Interviewer: The target is transcription elongation factor SPT4 from leotiomyceta, possibly a single domain of it: MTTRSSRACLVCSVVLPQAKFVQSGCPNCEDFLEMRGSQDVVLDCTSEVFEGVMFLTTHAANDSWVAKWQRLQGYLPGLYAVKVNGILSEEYIAAAENAGVKYIPRDGSATTDDQ

The starting nanobody, numbered sequentially along its chain, is: QVQLVESGGGSVQAGGSLRLSCAASGNIFSVRTYGWFRQAPGKEREGVAALIPDYEITYYADSVKGRFTVSLDNAKNTVYLQMNSLKPEDTALYYCAAARRYLSESRMKPENFDYWGQGTQVTVSA

Structure prediction before any mutation:
Amino acid sequence: MTTRSSRACLVCSVVLPQAKFVQSGCPNCEDFLEMRGSQDVVLDCTSEVFEGVMFLTTHAANDSWVAKWQRLQGYLPGLYAVKVNGILSEEYIAAAENAGVKYIPRDGSATTDDQ
Amino acid sequence: QVQLVESGGGSVQAGGSLRLSCAASGNIFSVRTYGWFRQAPGKEREGVAALIPDYEITYYADSVKGRFTVSLDNAKNTVYLQMNSLKPEDTALYYCAAARRYLSESRMKPENFDYWGQGTQVTVSA
């Protein structure tokens, strides 16, 4: 398995190898996406096309201007993408909303307070 | 479904060290976050340290950073809290806790943990 099989979560943009998503799920979204153990859910809720990779530290997640603009506040430390190509399907959007999470695409279409 | 048993508490003079152990059993594969909490008499239970093994993430309260280290021995399913340079204000009943969710640092609060040990006493004398 190479690092070229990395994917980004469509909801939180965390970047992980596909195998890690299947093994452990999404560190931020597992409660409503339930990726762990399901390759099909991982493929549906993550994208292999992403750009702008950056590392989020614990301190940055709480107070960083970058974390605020990228909507990463409160997420676990790790590697994140600035843009993720793809849109979460309606069934998973509904699951997120039922868990109190508003889905905002990370593909650049509606991602900043400037819009 | 998860049982947590702490051990390793005791009395020590200021500047000393102790290592607490928390043996986990039962449905341990459901655990996503382990935490150490402490409660001094007359005070609320406060978070001390936490570990998310799957992502090798650790968190520490500011009051213990650089002095305490949390770790996990997967073979023994045992979480450790190494406490160095102990101070009298570290005196408390220490609890091991586990949660079925990955918890961010801001969510390291007692209400977010599903399983608790009975606690082990640490007493630090001047």

All structures and binding effects here are computed estimates that would need experimental confirmation.

In the first trial, is the nanobody with p.Glu105Gln predicted to bind more strongly or more weakly than its parent, the starting design?

Designer: Neither; predicted binding is about the same. In CDR3, Glu105 only grazes the target's Thr58 and Asn62. The neutral glutamine settles against Thr58, but binder Phe29 loses its backbone hydrogen bond to target Arg36. The parent stays.

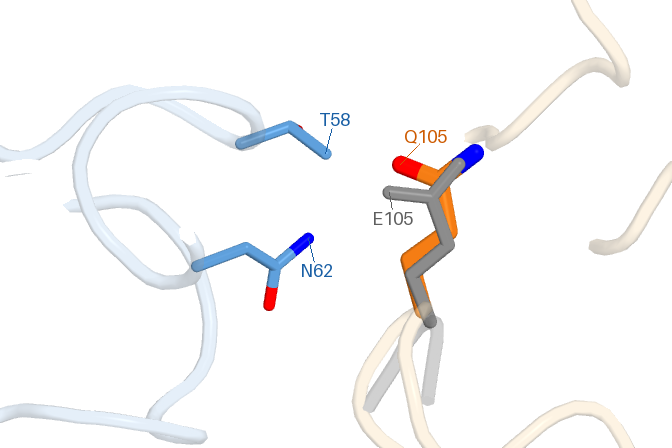
The p.Glu105Gln edit near target Thr58 and Asn62, with the old side chain gray, the new one orange and target residues blue. Only one of the repeated predictions is pictured each time, with dashes for its possible hydrogen bonds; the description keeps to bonds found in a majority of the models.

Interviewer: Up, down or flat: predicted binding after p.Phe29Ser?

Designer: Flat. This CDR1 position trades its backbone hydrogen bond to target Arg36 for a faint touch. Neither that bond nor the aromatic ring seems to contribute much, and the edit is left behind.

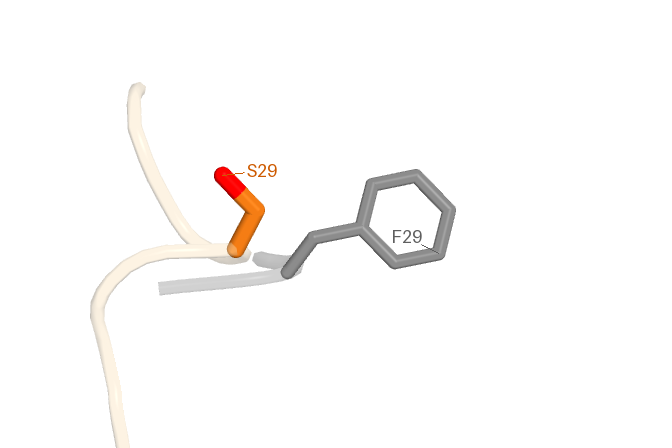
The p.Phe29Ser edit, with no target residue near enough to draw.

Interviewer: Is a variant with p.Ile28Thr, p.Tyr59Leu and p.Glu105Gln worth synthesizing for tighter binding?

Designer: Probably not; predicted binding looks unchanged. Position 28 in CDR1 makes no lasting contact either way. In CDR2, Tyr59 rests against target Thr58, whereas the smaller leucine only brushes Thr58 and Leu76. Gln105 stays peripheral. Binder Tyr102 gains contact with target Cys26, while Phe29 again loses its hydrogen bond. We keep the parent.

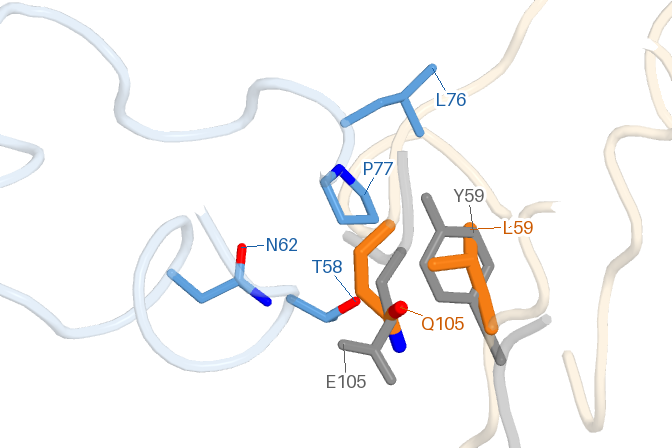
The p.Tyr59Leu and p.Glu105Gln edits with target Thr58, Asn62, Leu76 and Pro77.

Interviewer: With p.Phe29Arg and p.Arg101Leu, is the nanobody expected to keep, gain or lose binding?

Designer: It is likely to lose binding, and no reliable bound arrangement emerges. In the parent, CDR3's Arg101 forms a salt bridge with target Asp31, which leucine cannot do. The other edit puts a positive charge near target Arg36. Either could hurt, and both are dropped.

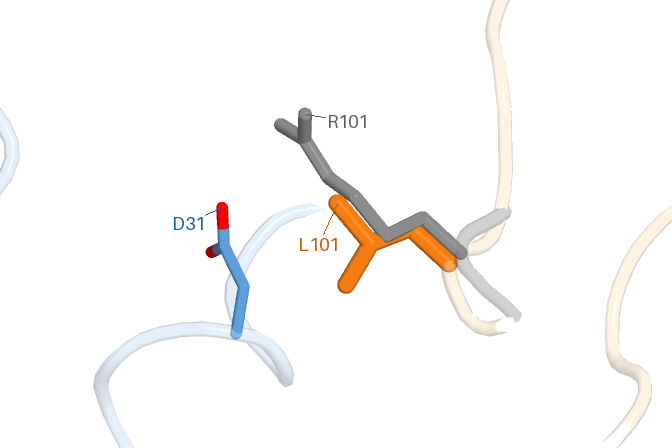
The p.Arg101Leu edit beside target Asp31.

Interviewer: Will p.Arg32Leu, p.Arg100Gly and p.Ser106Tyr let the binder engage more strongly?

Designer: No, less strongly by prediction, with its placement uncertain. CDR1's Arg32 lies against target Arg36, so leucine would remove a like-charge pairing, but that does not rescue this combination. Positions 100 and 106 in CDR3 have no stable target contacts in the parent. Glycine might loosen the loop, though the cause is unresolved. The parent stays.

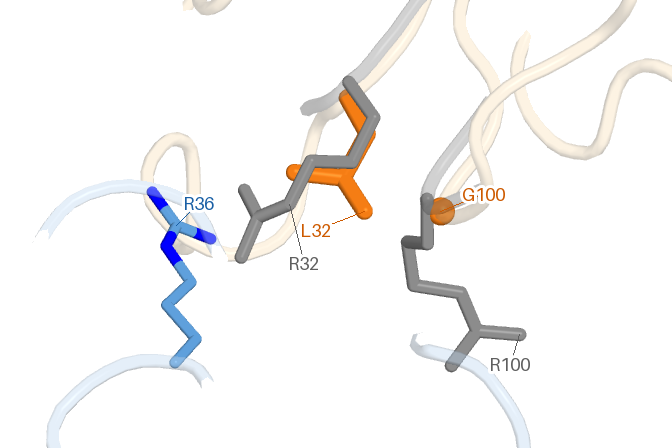
The p.Arg32Leu and p.Arg100Gly edits with target Arg36.

Interviewer: Does p.Ile28Thr alone make a stronger predicted binder or a weaker one?

Designer: Neither; it comes out equivalent. Both isoleucine and the more polar threonine stay clear of the target, which probably explains the indifference. The edit is not adopted.

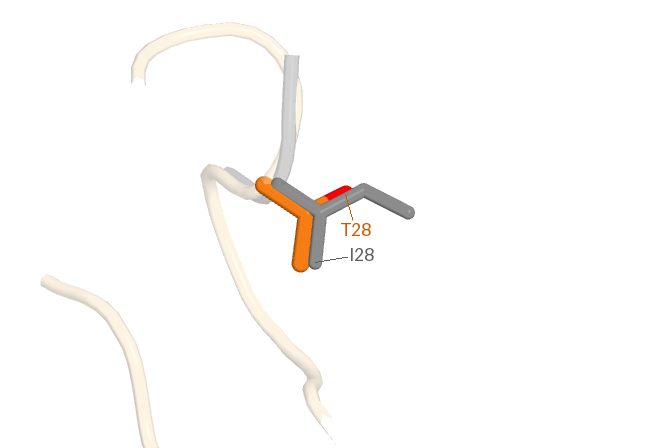
The p.Ile28Thr edit, with no target residue close enough to show.

Interviewer: Up, down or flat for p.Ile28Thr, p.Glu56Asp and p.Lys109Arg together?

Designer: Flat, the prediction says. The edits at 56 in CDR2 and 109 in CDR3 preserve charge, and none of these positions holds on to the target before or after. The parent is unchanged.

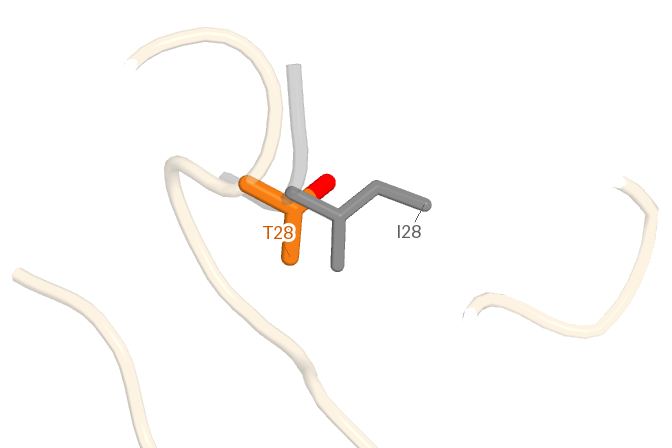
The p.Ile28Thr edit in this variant, with no target residue in drawing range.

Interviewer: Would p.Arg32Tyr, p.Tyr59Leu and p.Met108Thr be worth making for tighter binding?

Designer: Yes, likely worth it: predicted binding improves, and this becomes the parent. Tyr32 still lies against target Arg36, but a hydrogen bond replaces the pairing of positive charges. Leu59 only skims target Thr58, and position 108 in CDR3 remains out of contact.

Elsewhere, binder Asp54 gains a hydrogen bond to target Ser24, binder Tyr102 adds contacts with target Cys26 and Glu30, and Phe29's backbone bond disappears. Relief of repulsion at 32 is a plausible explanation, but the trial does not separate the edits.

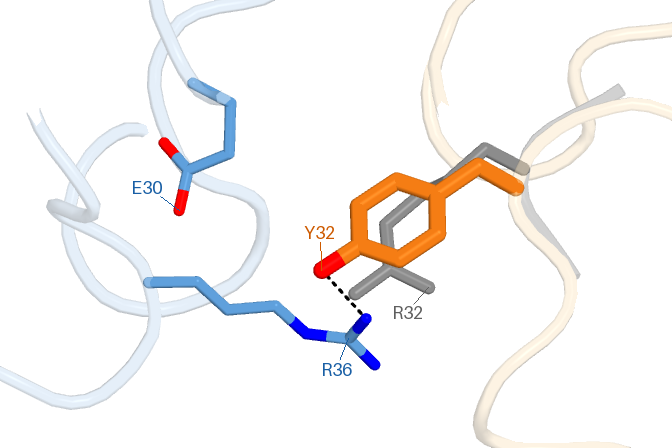
The p.Arg32Tyr edit with target Glu30 and Arg36.

Interviewer: Should p.Tyr55Phe keep, gain or lose binding?

Designer: It is likely to gain binding, and it is carried forward. Tyr55 in CDR2 nestles against the target's Leu16, Lys20, Ser24 and Pro27, and hydrogen-bonds to the backbone of Gly25. Phenylalanine keeps the ring contacts and gives up the bond. A partly buried hydroxyl has to shed water, so my inference is that this bond does not repay that cost, and a plain ring suits the patch better.

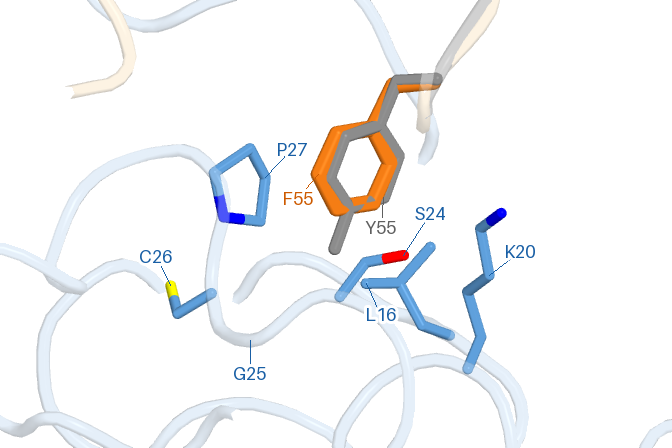
The p.Tyr55Phe edit among target Leu16, Lys20, Ser24, Gly25, Cys26 and Pro27.

Interviewer: Will p.Ile28Thr, p.Tyr32Arg and p.Phe55Tyr strengthen engagement?

Designer: No, predicted binding is far weaker. Arg32 gives up the hydrogen bond to target Arg36 and brings like charges together again. Tyr55 regains its bond to target Gly25, and Thr28 touches nothing consistently. Since p.Ile28Thr alone was neutral earlier, the reversions are the likely cause. The parent stands.

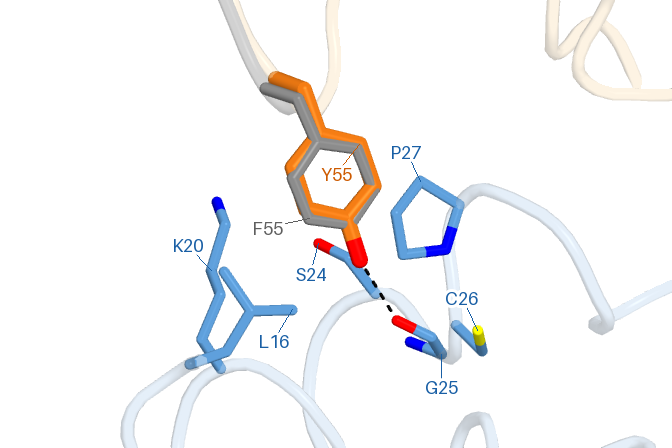
The p.Phe55Tyr edit among target Leu16, Lys20, Ser24, Gly25, Cys26 and Pro27.

Interviewer: Stronger or weaker with p.Tyr32Leu, p.Leu59Tyr and p.Thr108Phe?

Designer: A weaker predicted binder, so it is set aside. Leu32 still meets target Arg36 but cannot hydrogen-bond to it. Tyr59, like the leucine, makes only glancing contacts around target Thr58 and Leu76, now adding Pro77. Phe108 stays off the interface. This suggests that tyrosine at 32 offers more than neutrality, although the other edits may contribute.

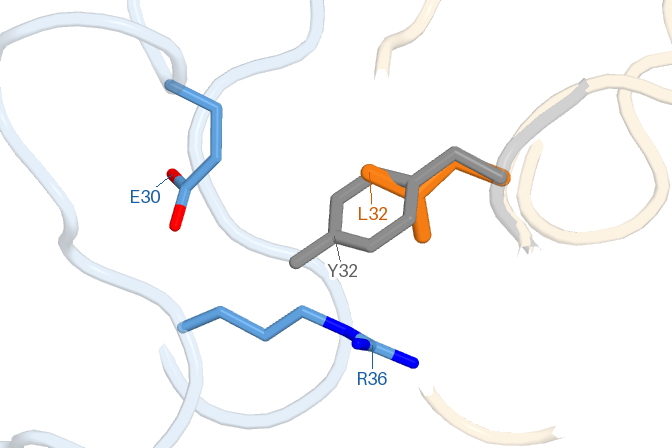
The p.Tyr32Leu edit with target Glu30 and Arg36.

Interviewer: Up, down or flat after p.Tyr32Glu and p.Tyr102Phe?

Designer: Sharply down in the prediction, with no trustworthy docking. Glutamate might pair with target Arg36, but it sacrifices the ring and brings negative charge near target Glu30. In CDR3, Tyr102 lies against the target's Cys26, Pro27 and Glu30 and hydrogen-bonds to the Ser24 backbone. Phenylalanine lacks its hydroxyl, which may matter more here than at 55. I cannot divide the blame, and neither edit is kept.

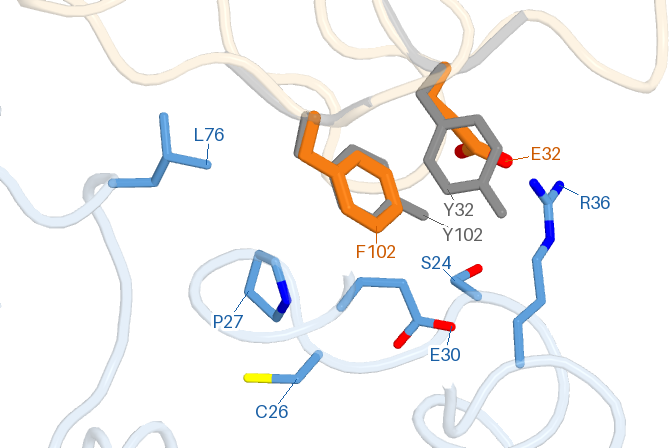
The p.Tyr102Phe and p.Tyr32Glu edits laid onto the parent's pose, with target Ser24, Cys26, Pro27, Glu30, Arg36 and Leu76.

Interviewer: Is p.Ile57Ala worth synthesizing if I want tighter binding?

Designer: No, it is predicted to bind worse. Ile57 in CDR2 covers the target's Leu76 and Pro77, and alanine's methyl group is too short to stay in touch. As this edit comes alone, it is good evidence that nonpolar bulk here helps. Isoleucine stays.

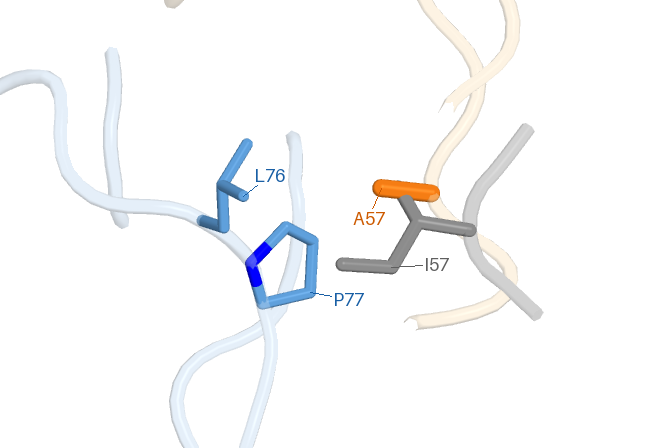
The p.Ile57Ala edit with target Leu76 and Pro77.

Interviewer: Do you expect p.Phe29Leu, p.Phe55Asn and p.Leu103Gln to keep, gain or lose binding?

Designer: I expect a large loss, and the binder has no dependable position on the target. In the parent, Phe29 only grazes target Arg36, and CDR3's Leu103 only grazes target Leu76. Phe55 is far more engaged, so swapping its ring for a small polar amide is my main suspect, without proof. The parent stays.

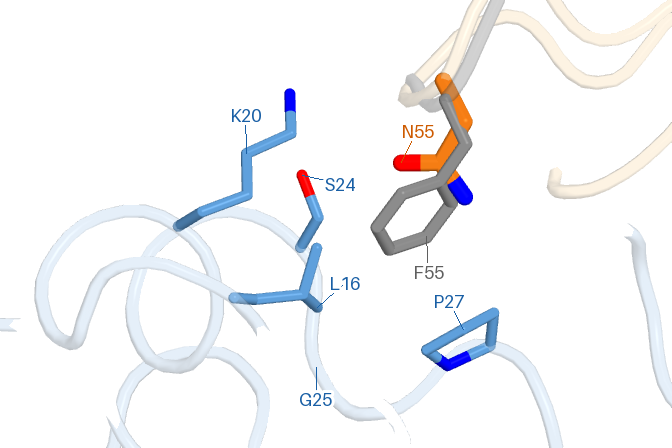
The p.Phe55Asn edit laid onto the parent's pose, with target Leu16, Lys20, Ser24, Gly25 and Pro27.

Interviewer: Will p.Leu59Met and p.Leu103Lys give stronger engagement?

Designer: No, much weaker engagement is predicted. Met59 makes fuller contact with target Leu76, and Lys103 trades a light touch on Leu76 for a salt bridge with target Asp31. However, binder Arg101 no longer nestles against Asp31, and binder Tyr102 loses target Cys26 and Glu30. The lysine may compete with Arg101 and shift CDR3, so a new salt bridge need not be a net gain. Both edits are discarded.

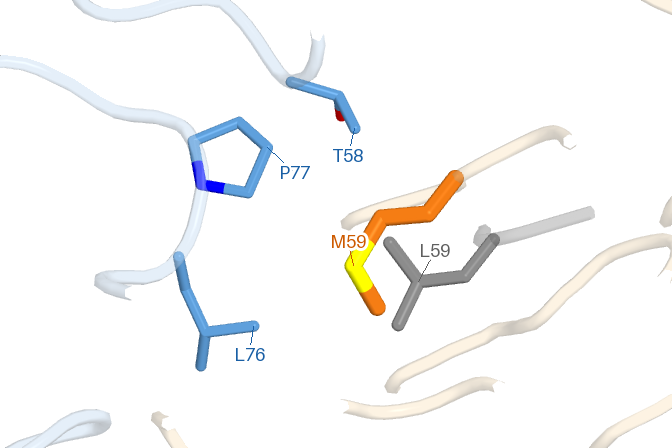
The p.Leu59Met edit with target Thr58, Leu76 and Pro77.

Interviewer: Which describes the variant with p.Asp54Gln and p.Tyr102Val, stronger or weaker?

Designer: Far weaker by prediction, with no convincing bound geometry. In the parent, CDR2's Asp54 makes a backbone hydrogen bond with target Lys20, a hydrogen bond with Ser24 and a salt bridge with Arg36. Glutamine is longer and uncharged. Valine at 102 has neither tyrosine's broad ring nor its hydroxyl. Either change could be costly, and we keep the parent.

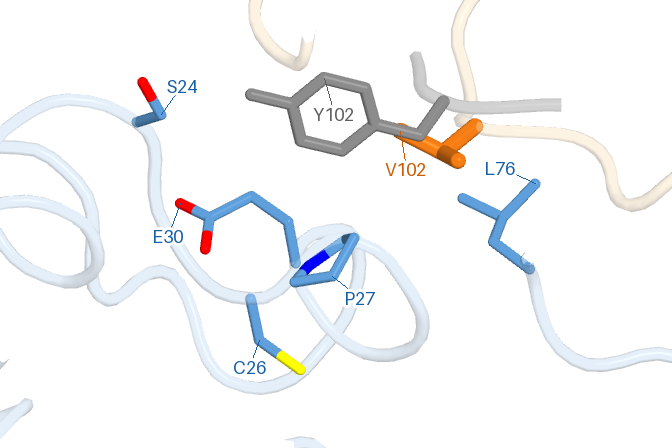
The p.Tyr102Val edit with target Ser24, Cys26, Pro27, Glu30 and Leu76.

Interviewer: Up, down or flat with p.Phe55Tyr and p.Arg101Val?

Designer: Predicted binding goes a long way down, and the complex is poorly defined. Tyrosine restores the less favored hydroxyl at 55, while valine cannot bridge to target Asp31. Both variants lacking Arg101 fare badly, which suggests its charge matters, though each carries another edit. The parent remains.

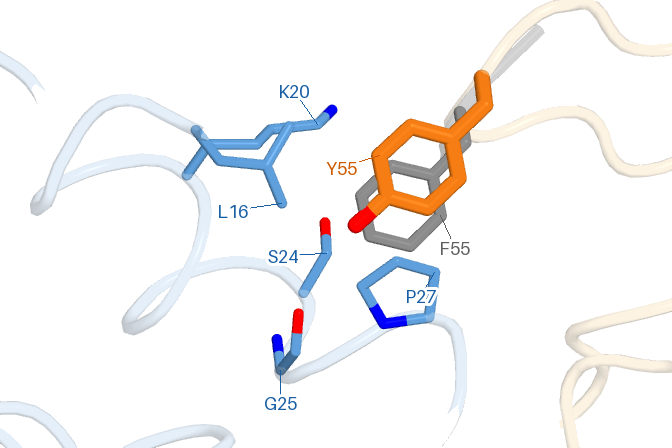
The p.Phe55Tyr edit with target Leu16, Lys20, Ser24, Gly25 and Pro27.

Interviewer: Is the variant with p.Glu105Gln and p.Arg107Gln worth making for tighter binding?

Designer: Yes, likely so: predicted binding improves, and it becomes the parent. In this background Glu105 hydrogen-bonds to target Asn62, whereas Gln105 only brushes Thr58 and Asn62. Position 107, also in CDR3, has no lasting contact either way. The contacts do not explain the gain. Although p.Glu105Gln alone was neutral, that was in the starting design, so neither edit can take the credit.

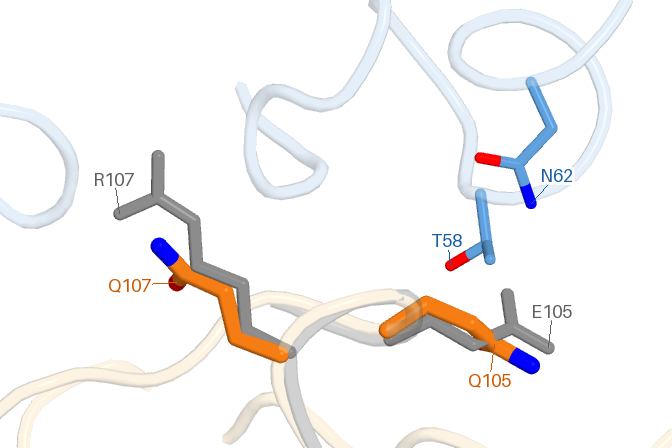
The p.Glu105Gln and p.Arg107Gln edits with target Thr58 and Asn62.

Interviewer: Which design is best overall?

Designer: That last one, which carries p.Arg32Tyr, p.Tyr55Phe, p.Tyr59Leu, p.Glu105Gln, p.Arg107Gln and p.Met108Thr. It is predicted to bind far better than the start, with a confidently modelled interface.

Its sequence is: QVQLVESGGGSVQAGGSLRLSCAASGNIFSVYTYGWFRQAPGKEREGVAALIPDFEITLYADSVKGRFTVSLDNAKNTVYLQMNSLKPEDTALYYCAAARRYLSQSQTKPENFDYWGQGTQVTVSA

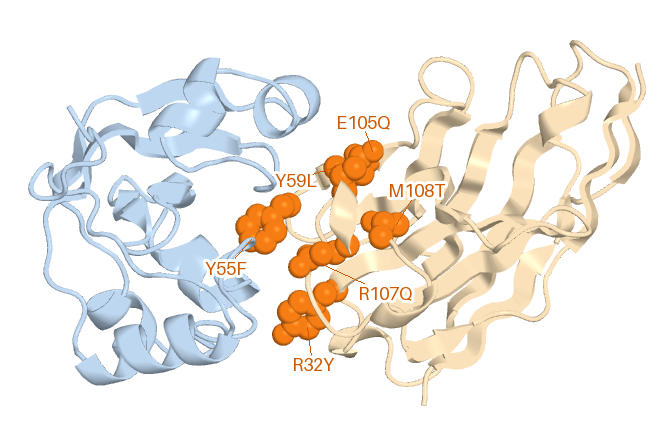
The whole final complex, with the target pale blue, the binder pale orange and side chains that differ from the start as orange spheres.

Interviewer: What does this target want from a binder?

Designer: The predictions favor a nonpolar aromatic ring at binder position 55, against the target's Leu16, Lys20, Ser24 and Pro27. They also favor hydrophobic bulk at 57, covering target Leu76 and Pro77, with binder Ile52 and Leu59 also meeting Leu76. Single edits support the choices at 55 and 57.

With evidence only from combined edits, they favor tyrosine at 32 beside target Arg36, aspartate at 54 bonding to target Ser24, arginine at 101 paired with target Asp31, and tyrosine at 102 along the target's stretch from Ser24 to Glu30. The glutamines at 105 and 107 are favored as a pair, for unclear reasons.

They disfavor a charged residue at 32, a hydroxyl or small polar side chain at 55, shrinking 57, and probably a lysine at 103 competing for target Asp31. Conservative changes at 28, 56 and 109, away from the interface, make little predicted difference.